# Antibody Fv mutations against a DUF5069 domain-containing protein

The binder covers a mostly helical patch on the DUF5069 domain-containing protein of Roseimicrobium sp. ORNL1. This surface offers glutamates, histidines and exposed loop backbone for hydrogen bonding, alongside several nonpolar side chains. All structures and binding effects described here come from computation rather than measurement.

Target sequence: MNPPQRSPREKVGGLFYFGRMLDKIRVHQRGELPEEYHPNFGLAIGMDGRMCSYLGVAFAEVCTRVQQGGTDEEILAWCCEHSGFQLTEERVYIWNEFARKVGWNDLPGRFLRRVKAEDGLADRDDLVTAFEIIDFREGRAK

Starting antibody Fv: VH: EVQLVQSGAEVKKPGASVKVSCKASGYTFTNDYIHWVRQAPGQGLEWMGRIKGKNGATNYAQKFQGRVTMTRDTSISTAYMELSRLRSDDTAVYYCARYSLLYWGQGTLVTVSS VL: QSVLTQPPSVSEAPRQRVTISCSGSSSNFEDSNVHWYQQLPGKAPKLLIYYNAIRAAGVSDRFSGSKSGTSASLAISGLQSEDEADYYCAAEDLITSRWVFGGGTKLTVL

Backbone model:
Amino acid sequence: MNPPQRSPREKVGGLFYFGRMLDKIRVHQRGELPEEYHPNFGLAIGMDGRMCSYLGVAFAEVCTRVQQGGTDEEILAWCCEHSGFQLTEERVYIWNEFARKVGWNDLPGRFLRRVKAEDGLADRDDLVTAFEIIDFREGRAK
Amino acid sequence: EVQLVQSGAEVKKPGASVKVSCKASGYTFTNDYIHWVRQAPGQGLEWMGRIKGKNGATNYAQKFQGRVTMTRDTSISTAYMELSRLRSDDTAVYYCARYSLLYWGQGTLVTVSS
Amino acid sequence: QSVLTQPPSVSEAPRQRVTISCSGSSSNFEDSNVHWYQQLPGKAPKLLIYYNAIRAAGVSDRFSGSKSGTSASLAISGLQSEDEADYYCAAEDLITSRWVFGGGTKLTVL
């Protein structure tokens, strides 16, 4: 079964996760996002919240901008212009290294362990980060 | 268009059980939970529990543990809430809801009187 | 056992602004998104604001929501007599996956 949103590892403007966040917003606005994804939707300490905080935008503002349409690149450019955020190679690197490690010995890991338990994956000690868990659950894991 | 249509009002005596139905249309029933929320006359909203459409997994509010049973029939996209050992303070409007409580049914009045 | 506390009532004059608060009793509330509902007499609850600050379709921009830490707020500007209703906040406890409603706030427009 194909998930409605892309892998968090797919990049937009070099950034992990941003494209997945936009997919989740689009799917949610259609009323089609499976409810198991709703606890993380726009959650301040989740990836949506961290992505928005890093870019200096509010999640609700991004939702409004997405509703107006446009490409991923146009929406990213809008985020950067709206907040005055300069998307440099250094800032992309910092975000990407943070994003790929979320769930490892941190606050989001608390929530991810609950999700794993509900899915019968409590024994999978090899699935630690959000990216690992998401891609496994959505059938993209190697 | 998403719709949640509930069964009609019921009158019960103390000690009986009631089973309220919630028929869903306009979305993929198996993607979501059906939540149940009640409201006693003049009182606030009270979450009772939820059931996952796909696999029937339930999570009940602690207050109703042991008295509530939630089930569903995926072939007719219908969820059910059964409340047993009814008391007069179970008189309430019972709502079903989906999509993290963003969509609500019309409500079902259950009156428990001696 | 999360509890969401709302003032029992608020009142304000027409065309003025009012704020309704929603406060959590535990640290789980800091991490949760808050939804807001309007309930007119004899009607089912109607969604106003979801995920703290997103307005539901068809809801006037006079309604806005915000959240900071354990406190969430619903603001209504340009008060009108048809805004008289009960208002509820709700959140999911992320650890237990159980939902909690606030006790409700009756708004009177005087």
């Amino acid at each position: 079964m194909n998930p409605p949103q892309r892998s968090p590892r797919e990049k937009v403007g070099g950034l992990f996760y941003f494209g997945r966040m936009l997919d989740k917003i689009r799917v949610h606005q259609r009323g089609e996002l499976p409810e198991e994804y709703h606890p993380n939707f726009g959650l301040a300490i989740g990836m949506d919240g961290r992505m928005c905080s890093y870019l200096g935008v509010a999640f609700a503002e991004v939702c409004t901008r997405v509703q107006q349409g446009g490409t991923d690149e146009e929406i990213l450019a809008w985020c950067c212009e709206h907040s005055g955020f300069q998307l440099t190679e250094e800032r992309v690197y910092i975000w990407n290294e943070f994003a790929r490690k979320v769930g490892w010995n941190d606050l989001p890991g608390r929530f991810l362990r609950r999700v794993k338990a509900e899915d019968g994956l409590a024994d999978r000690d090899d699935l630690v980060t959000a990216f690992e868990i998401i891609d496994f659950r959505e059938g993209r894991a190697k | 268009e998403v719709q949640l249509v509930q069964s009609g009002a019921e009158v019960k005596k103390p000690g009986a059980s009631v089973k309220v139905s919630c028929k869903a249309s306009g979305y993929t029933f198996t993607n979501d939970y059906i939540h149940w929320v009640r409201q006693a006359p003049g009182q606030g909203l009270e979450w009772m529990g939820r059931i996952k459409g796909k696999n029937g997994a339930t999570n009940y509010a602690q207050k109703f543990q042991g008295r509530v049973t939630m089930t569903r029939d995926t072939s007719i996209s219908t969820a059910y809430m059964e409340l047993s050992r009814l008391r007069s303070d179970d008189t309430a409007v019972y709502y079903c809801a989906r999509y993290s409580l963003l969509y609500w049914g019309q409500g079902t009045l259950v009156t428990v009187s001696s | 056992q999360s509890v969401l506390t709302q003032p029992p009532s608020v009142s304000e004059a027409p065309r003025q602004r009012v704020t309704i608060s929603c406060s959590g009793s535990s640290s789980n509330f800091e991490d949760s998104n808050v939804h807001w509902y309007q309930q007119l007499p004899g009607k089912a609850p109607k969604l106003l604001i979801y995920y703290n600050a997103i307005r539901a379709a068809g809801v006037s921009d006079r309604f806005s929501g915000s959240k900071s830490g354990t406190s969430a707020s619903l603001a209504i500007s340009g008060l009108q007599s048809e805004d008289e209703a009960d208002y509820y906040c709700a959140a999911e406890d992320l650890i237990t996956s159980r939902w909690v409603f606030g006790g409700g706030t009756k708004l009177t427009v005087l």

Residues are numbered sequentially along each chain, not by an antibody scheme, and binder residues are labelled heavy or light. In the starting model, heavy CDR-H1 and CDR-H3 gather around target Glu35, while the light chain extends over target Phe41, Leu43, Ile45 and the helix bearing Phe59. Each trial is compared with the current lead, initially the starting design.

## 1. Heavy tyrosine 99 to phenylalanine, light valine 34 to isoleucine

Swapping in heavy Phe99 and light Ile34 is predicted to leave the Fv a much weaker binder. Heavy Tyr99, in CDR-H3, lies against target His28, Gly31 and His38 and hydrogen-bonds to the backbone of target His28, Glu32 and Leu33. Phenylalanine keeps the ring contacts and a main-chain bond to target Glu35, but has no hydroxyl for the other bonds. Heavy Arg98 gains a bond to the target Gly31 backbone.

Light position 34, in CDR-L1, has no stable target contact in either form. The missing hydroxyl is the likelier cause, though this trial cannot separate the mutations. Neither is kept.

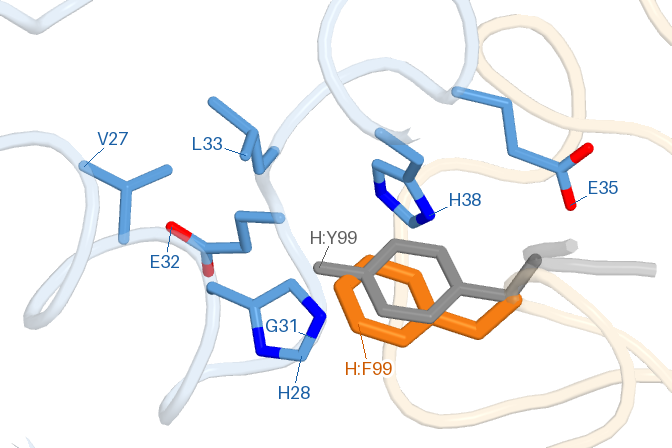
Heavy tyrosine 99 to phenylalanine, with the old side chain gray, the new one orange, and target residues including His28, Glu32 and Leu33 blue. Each close-up shows one of several predicted models, with close polar atoms joined by dashes; the description keeps to bonds found in a majority of the models.

## 2. Light asparagine 33 to tyrosine

For modelled binding to the target, light asparagine 33 to tyrosine is very harmful. The CDR-L1 asparagine hydrogen-bonds to the backbone of target Phe41. The mutant cannot be placed reliably on the target, so its contacts are unknown. A bulky ring may not fit where a short amide reaches the backbone, and light Asn33 stays.

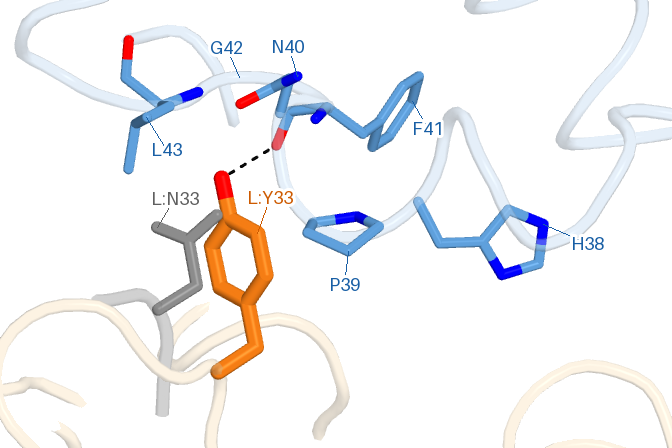
Light asparagine 33 to tyrosine, beside target Pro39, Phe41 and Leu43.

## 3. Heavy tyrosine 99 to histidine, light glutamate 92 to leucine

With heavy His99 and light Leu92, predicted affinity stays about where it was. Histidine retains the ring contacts and the bonds to target Leu33 and Glu35, and trades those to target His28 and Glu32 for one to His38. In CDR-L3, light Glu92 only grazes target Pro39, and leucine makes no lasting contact.

Elsewhere, heavy Arg98 and Tyr103 reach target Gly31, and light Tyr51 bonds to target His28, while heavy Tyr33, light Asp31 and light Asn33 lose interactions. Gains and losses may cancel, and a polar ring appears workable at heavy position 99, at least in this pairing. The current lead is unchanged.

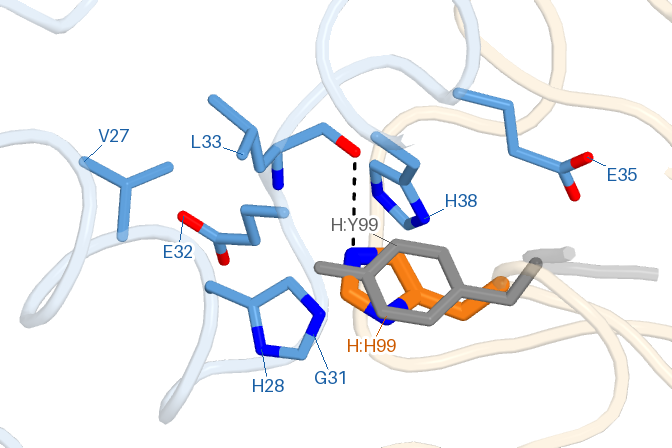
Heavy tyrosine 99 to histidine, among target His28, Leu33, Glu35 and His38.

## 4. Heavy tyrosine 99 to methionine, light serine 32 to alanine

Swapping in heavy Met99 and light Ala32 is expected to make the Fv a far weaker binder. Methionine has neither the ring nor the hydroxyl that heavy Tyr99 uses, whereas light Ser32 in CDR-L1 merely brushes target Leu43. That suggests the heavy mutation costs more, but the modelled complex is too uncertain to show new contacts. Both are dropped.

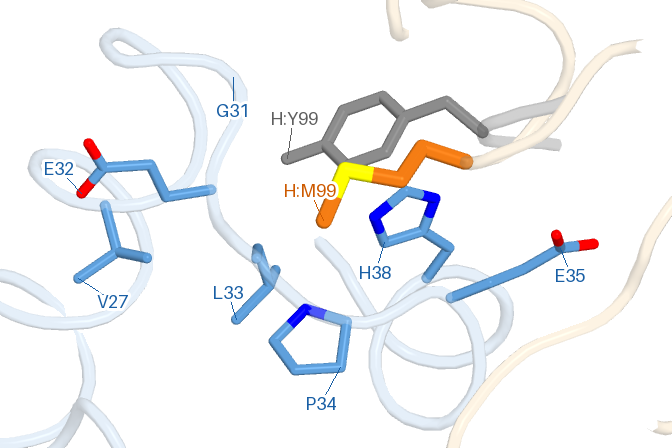
Heavy tyrosine 99 to methionine, near target Gly31, Leu33, Glu35 and His38.

## 5. Light aspartate 31 to glutamine

For predicted binding, light aspartate 31 to glutamine is essentially inconsequential. Either side chain at this CDR-L1 position rests against target Ile45. Exchanging a charge for a neutral amide apparently offers this nonpolar neighbour little, and the current lead keeps aspartate.

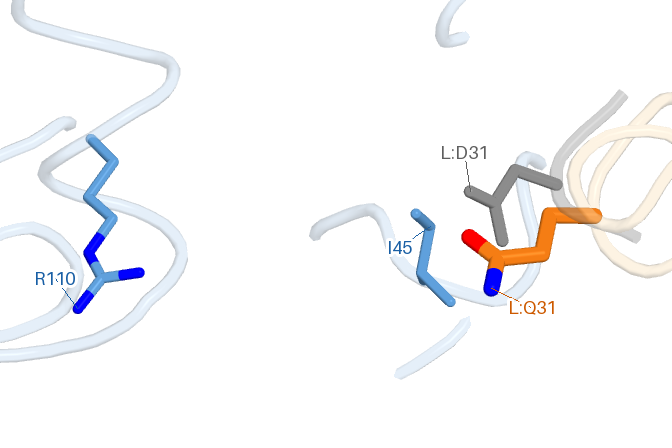
Light aspartate 31 to glutamine, with target Ile45 and Arg110.

## 6. Light isoleucine 54 to proline, light threonine 96 to asparagine

With light Pro54 and light Asn96, computed affinity falls sharply. Light Ile54, in CDR-L2, nestles against target Phe59, Ala60 and Cys63, of which proline reaches only Ala60. Light position 96, in CDR-L3, has no stable contact before or after, but nearby light Leu94 loses target Leu43. Reduced nonpolar contact at either site could explain the result, and neither mutation is kept.

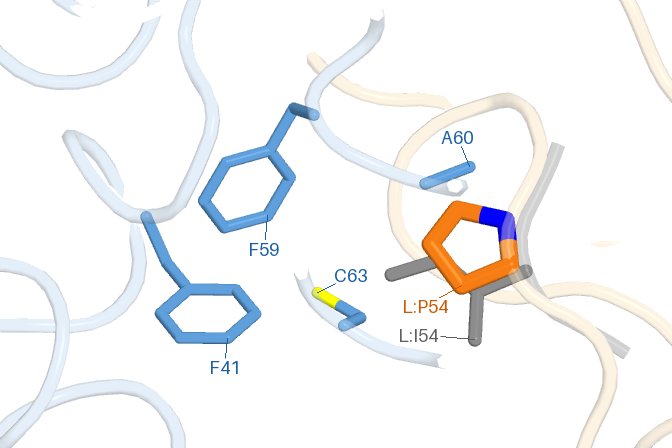
Light isoleucine 54 to proline, facing target Phe59, Ala60 and Cys63.

## 7. Heavy serine 100 to arginine, light isoleucine 54 to valine

Swapping in heavy Arg100 and light Val54 leaves a much weaker predicted binder. Heavy Ser100, in CDR-H3, hydrogen-bonds to target His38 and, through its main chain, to target Glu35. Arginine may be too large for that space, while valine shortens the side chain facing the target Phe59 helix. No dependable bound structure emerges and the effects cannot be separated. The current lead stands.

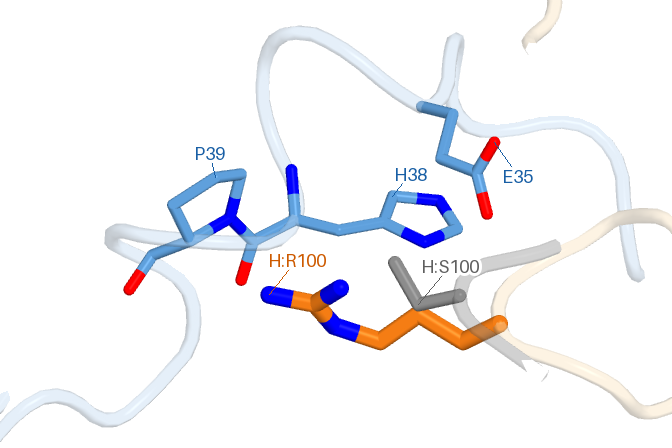
Heavy serine 100 to arginine, beside target Glu35, His38 and Pro39.

## 8. Light aspartate 31 to tyrosine

For computed binding, light aspartate 31 to tyrosine is beneficial. The partner is still target Ile45. Since glutamine also removes the charge and changes little, the gain probably comes from laying a broad aromatic face against the isoleucine. Light Tyr31 becomes part of the current lead.

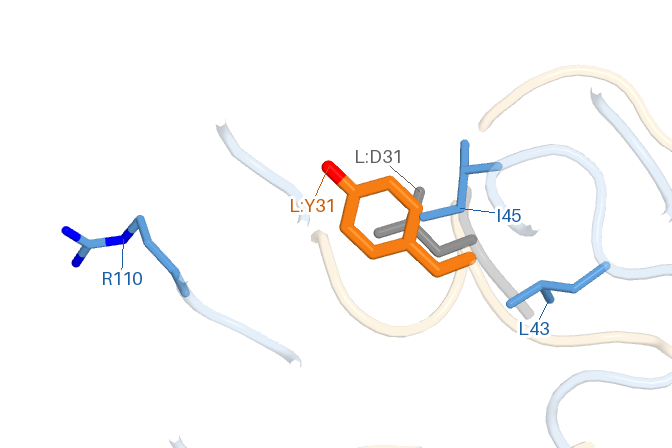
Light aspartate 31 to tyrosine, with target Leu43, Ile45 and Arg110.

## 9. Heavy serine 100 to leucine

With heavy Leu100, predicted affinity drops steeply. In the current lead, the serine sits against target His38 and bonds to both it and target Glu35. The mutant has no trustworthy placement, but leucine plausibly crowds this polar site, and its side chain cannot hydrogen-bond. Heavy Ser100 is retained.

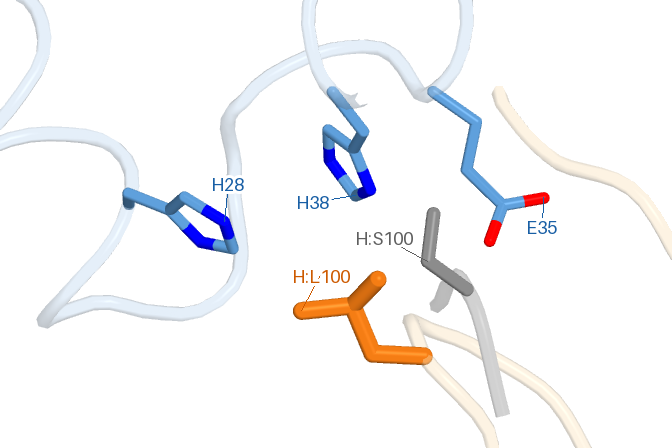
Heavy serine 100 to leucine, near target His28, Glu35 and His38.

## 10. Heavy tyrosine 99 to phenylalanine

Swapping in heavy Phe99 alone is predicted to leave the Fv a weaker binder. The ring still meets target His28, Gly31 and His38 and now leans on Leu33, but the hydrogen bonds to the target backbone and to target Glu35 disappear. Because only the hydroxyl is removed, this is the clearest sign that it contributes. Tyrosine stays.

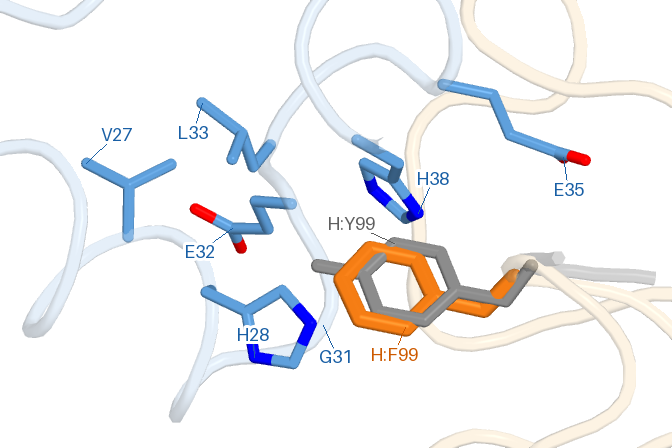
Heavy tyrosine 99 to phenylalanine, among target His28, Gly31, Leu33 and His38.

## 11. Heavy tyrosine 99 to serine

For modelled binding, heavy tyrosine 99 to serine is severely harmful. Serine loses the tyrosine's bonds and only skims target Leu33, Glu35 and His38. Heavy Asn31 and Asp32 gain contacts around target Pro34 and Glu35 without making up the difference. A hydroxyl seems useful here only if the side chain carries it far enough, and the mutation is dropped.

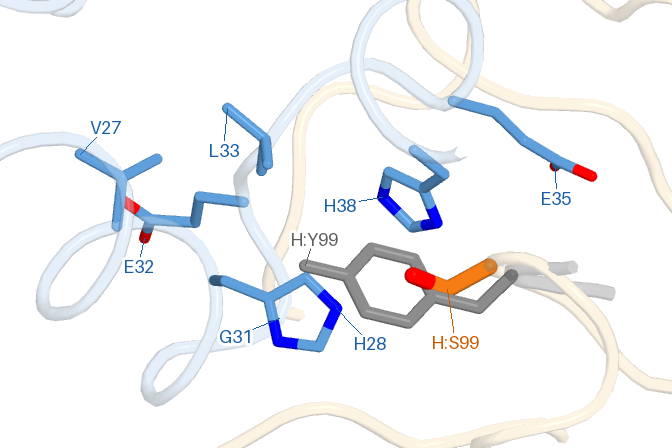
Heavy tyrosine 99 to serine, with target Leu33, Glu35 and His38.

## 12. Light isoleucine 54 to phenylalanine

With light Phe54, expected affinity falls a long way. Unlike isoleucine, the ring finds no stable contact with target Phe59, Ala60 or Cys63. Heavy Tyr99 also loses its bond to target Glu32, and light Tyr50 leaves target His28, although heavy Asn31 and Asp32 gain contacts. Both side chains are hydrophobic, so shape is the probable issue. Light Ile54 remains.

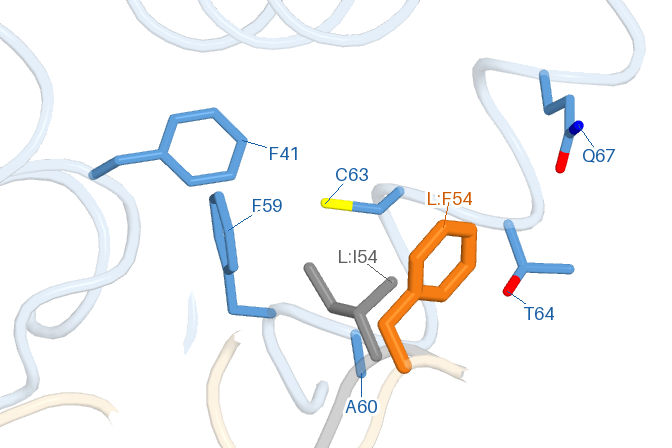
Light isoleucine 54 to phenylalanine, facing target Phe59, Ala60 and Cys63.

## 13. Light tyrosine 51 to methionine

Swapping in light Met51 gives a far weaker binder by computation. The CDR-L2 tyrosine touches target His28, His38 and Phe41 and hydrogen-bonds to His38, while methionine keeps only Phe41. Heavy Tyr99 also loses its bond to target Glu32, and light Ile54 loses target Cys63, suggesting that the rigid ring helps seat the surrounding interface. The mutation is not kept.

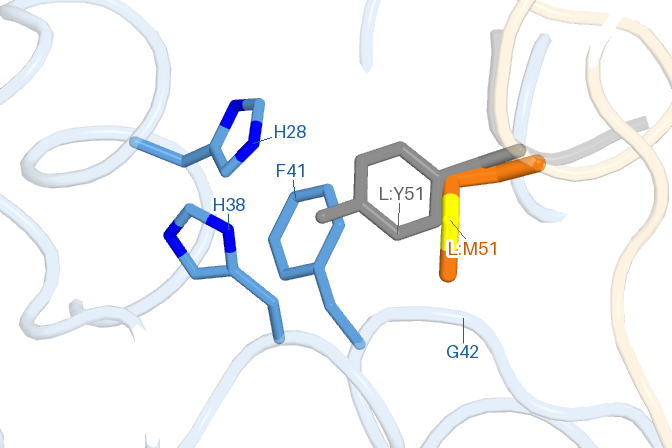
Light tyrosine 51 to methionine, beside target His28, His38 and Phe41.

## 14. Light tyrosine 50 to asparagine

For predicted binding, light tyrosine 50 to asparagine is beneficial. This framework tyrosine, just before CDR-L2, rests on target His28, which asparagine scarcely reaches. The contacts do not explain the gain, though relief of crowding is one possibility. Light Asn50 joins light Tyr31 in the current lead.

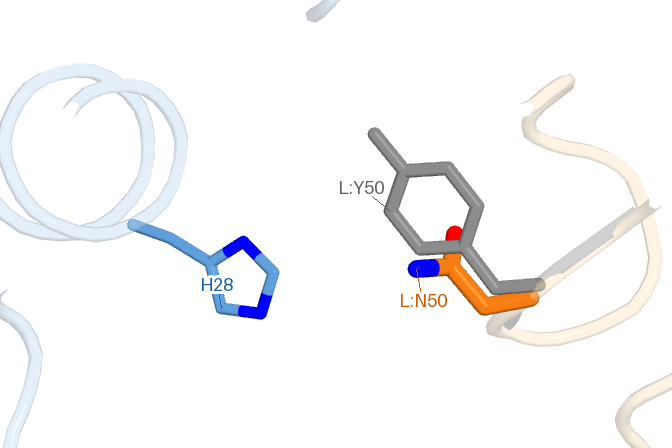
Light tyrosine 50 to asparagine, next to target His28.

## 15. Heavy glycine 53 to alanine, heavy leucine 102 to alanine

With heavy Ala53 and heavy Ala102, computed affinity rises. Neither position, in CDR-H2 and CDR-H3 respectively, holds a contact with the target before or after. Heavy Asn31, however, gains contact with target Pro34 and a backbone-to-backbone bond with target Glu35, while heavy Ser100 sits less closely against target His38. The effect is presumably indirect, perhaps through loop shape, and cannot be assigned to either mutation. Both are carried forward.

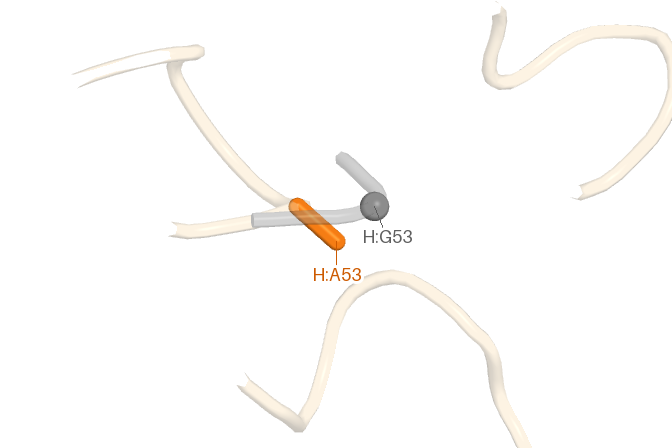
Heavy glycine 53 to alanine, with no target residue near enough to be drawn.

## 16. Heavy asparagine 31 to tyrosine, heavy serine 100 to aspartate

Swapping in heavy Tyr31 and heavy Asp100 is expected to leave a much weaker binder. The CDR-H1 tyrosine preserves the asparagine's contacts and adds target Glu32. Heavy Asp32 also gains contacts with target Glu35, and heavy Lys52 forms a salt bridge with target Glu36.

Heavy Asp100 still bonds to target His38, but replaces serine's side-chain bond to target Glu35 with a nearby negative charge. Repulsion may outweigh the added contacts, although the aspartate is not tested alone. Neither mutation is kept.

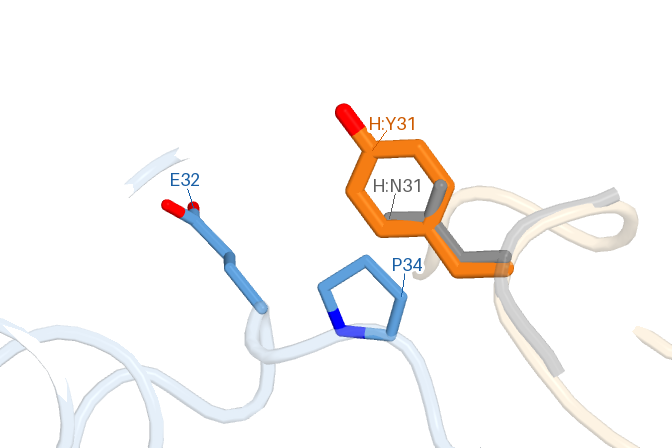
Heavy asparagine 31 to tyrosine, beside target Glu32 and Pro34.

## 17. Heavy asparagine 31 to histidine

For modelled binding, heavy asparagine 31 to histidine makes little difference. Both residues lie against target Pro34 and bond to target Glu35 backbone to backbone, an interaction that probably depends little on the side chain. The current lead keeps asparagine.

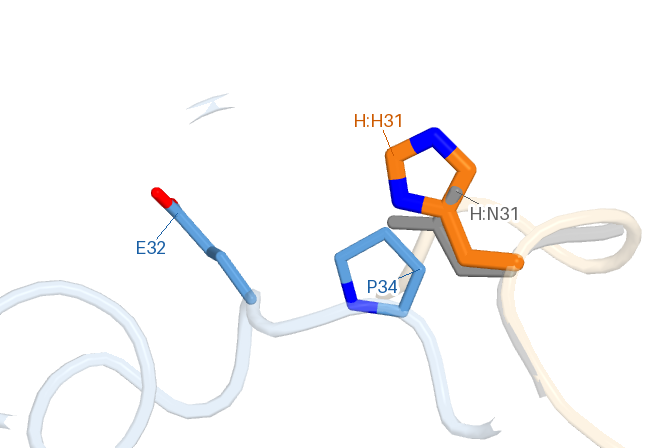
Heavy asparagine 31 to histidine, beside target Glu32 and Pro34.

## The final design and what the target wants

The best design overall comes from trial 15. It combines light aspartate 31 to tyrosine, light tyrosine 50 to asparagine, heavy glycine 53 to alanine and heavy leucine 102 to alanine. It is predicted to bind far better than the start, and its interface is modelled with confidence.

Final sequence: VH: EVQLVQSGAEVKKPGASVKVSCKASGYTFTNDYIHWVRQAPGQGLEWMGRIKAKNGATNYAQKFQGRVTMTRDTSISTAYMELSRLRSDDTAVYYCARYSLAYWGQGTLVTVSS VL: QSVLTQPPSVSEAPRQRVTISCSGSSSNFEYSNVHWYQQLPGKAPKLLINYNAIRAAGVSDRFSGSKSGTSASLAISGLQSEDEADYYCAAEDLITSRWVFGGGTKLTVL

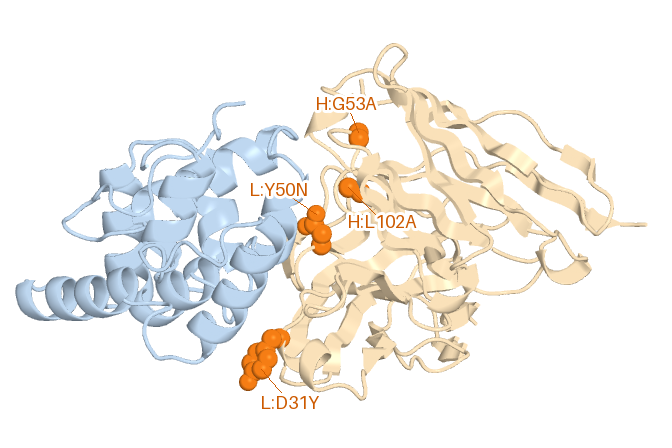
The final complex, with the target pale blue, the binder pale orange and side chains that differ from the start as orange spheres.

The predictions favor a closely fitted polar centre around target Glu35 and His38, built from heavy Asn31, Tyr33, His35, Tyr99 and Ser100. Heavy position 99 does best with a ring that can hydrogen-bond to the target backbone: tyrosine, or possibly histidine, but not phenylalanine or serine. Heavy position 100 favors small, neutral serine. Leucine there is strongly disfavored, as are the paired mutations that include arginine or aspartate.

On the light chain, the predictions favor aromatic Tyr31 against target Ile45, compact Asn33 at the target Phe41 backbone, Tyr51 against target Phe41, and branched Ile54 on target Phe59, Ala60 and Cys63, with light Leu94 covering target Leu43. They also prefer asparagine to tyrosine at light position 50, and the alanine pair at heavy positions 53 and 102, so more direct contact is not always better. They argue against a bulky ring at light position 33 or 54, and against exchanging the ring of light Tyr51 for flexible methionine.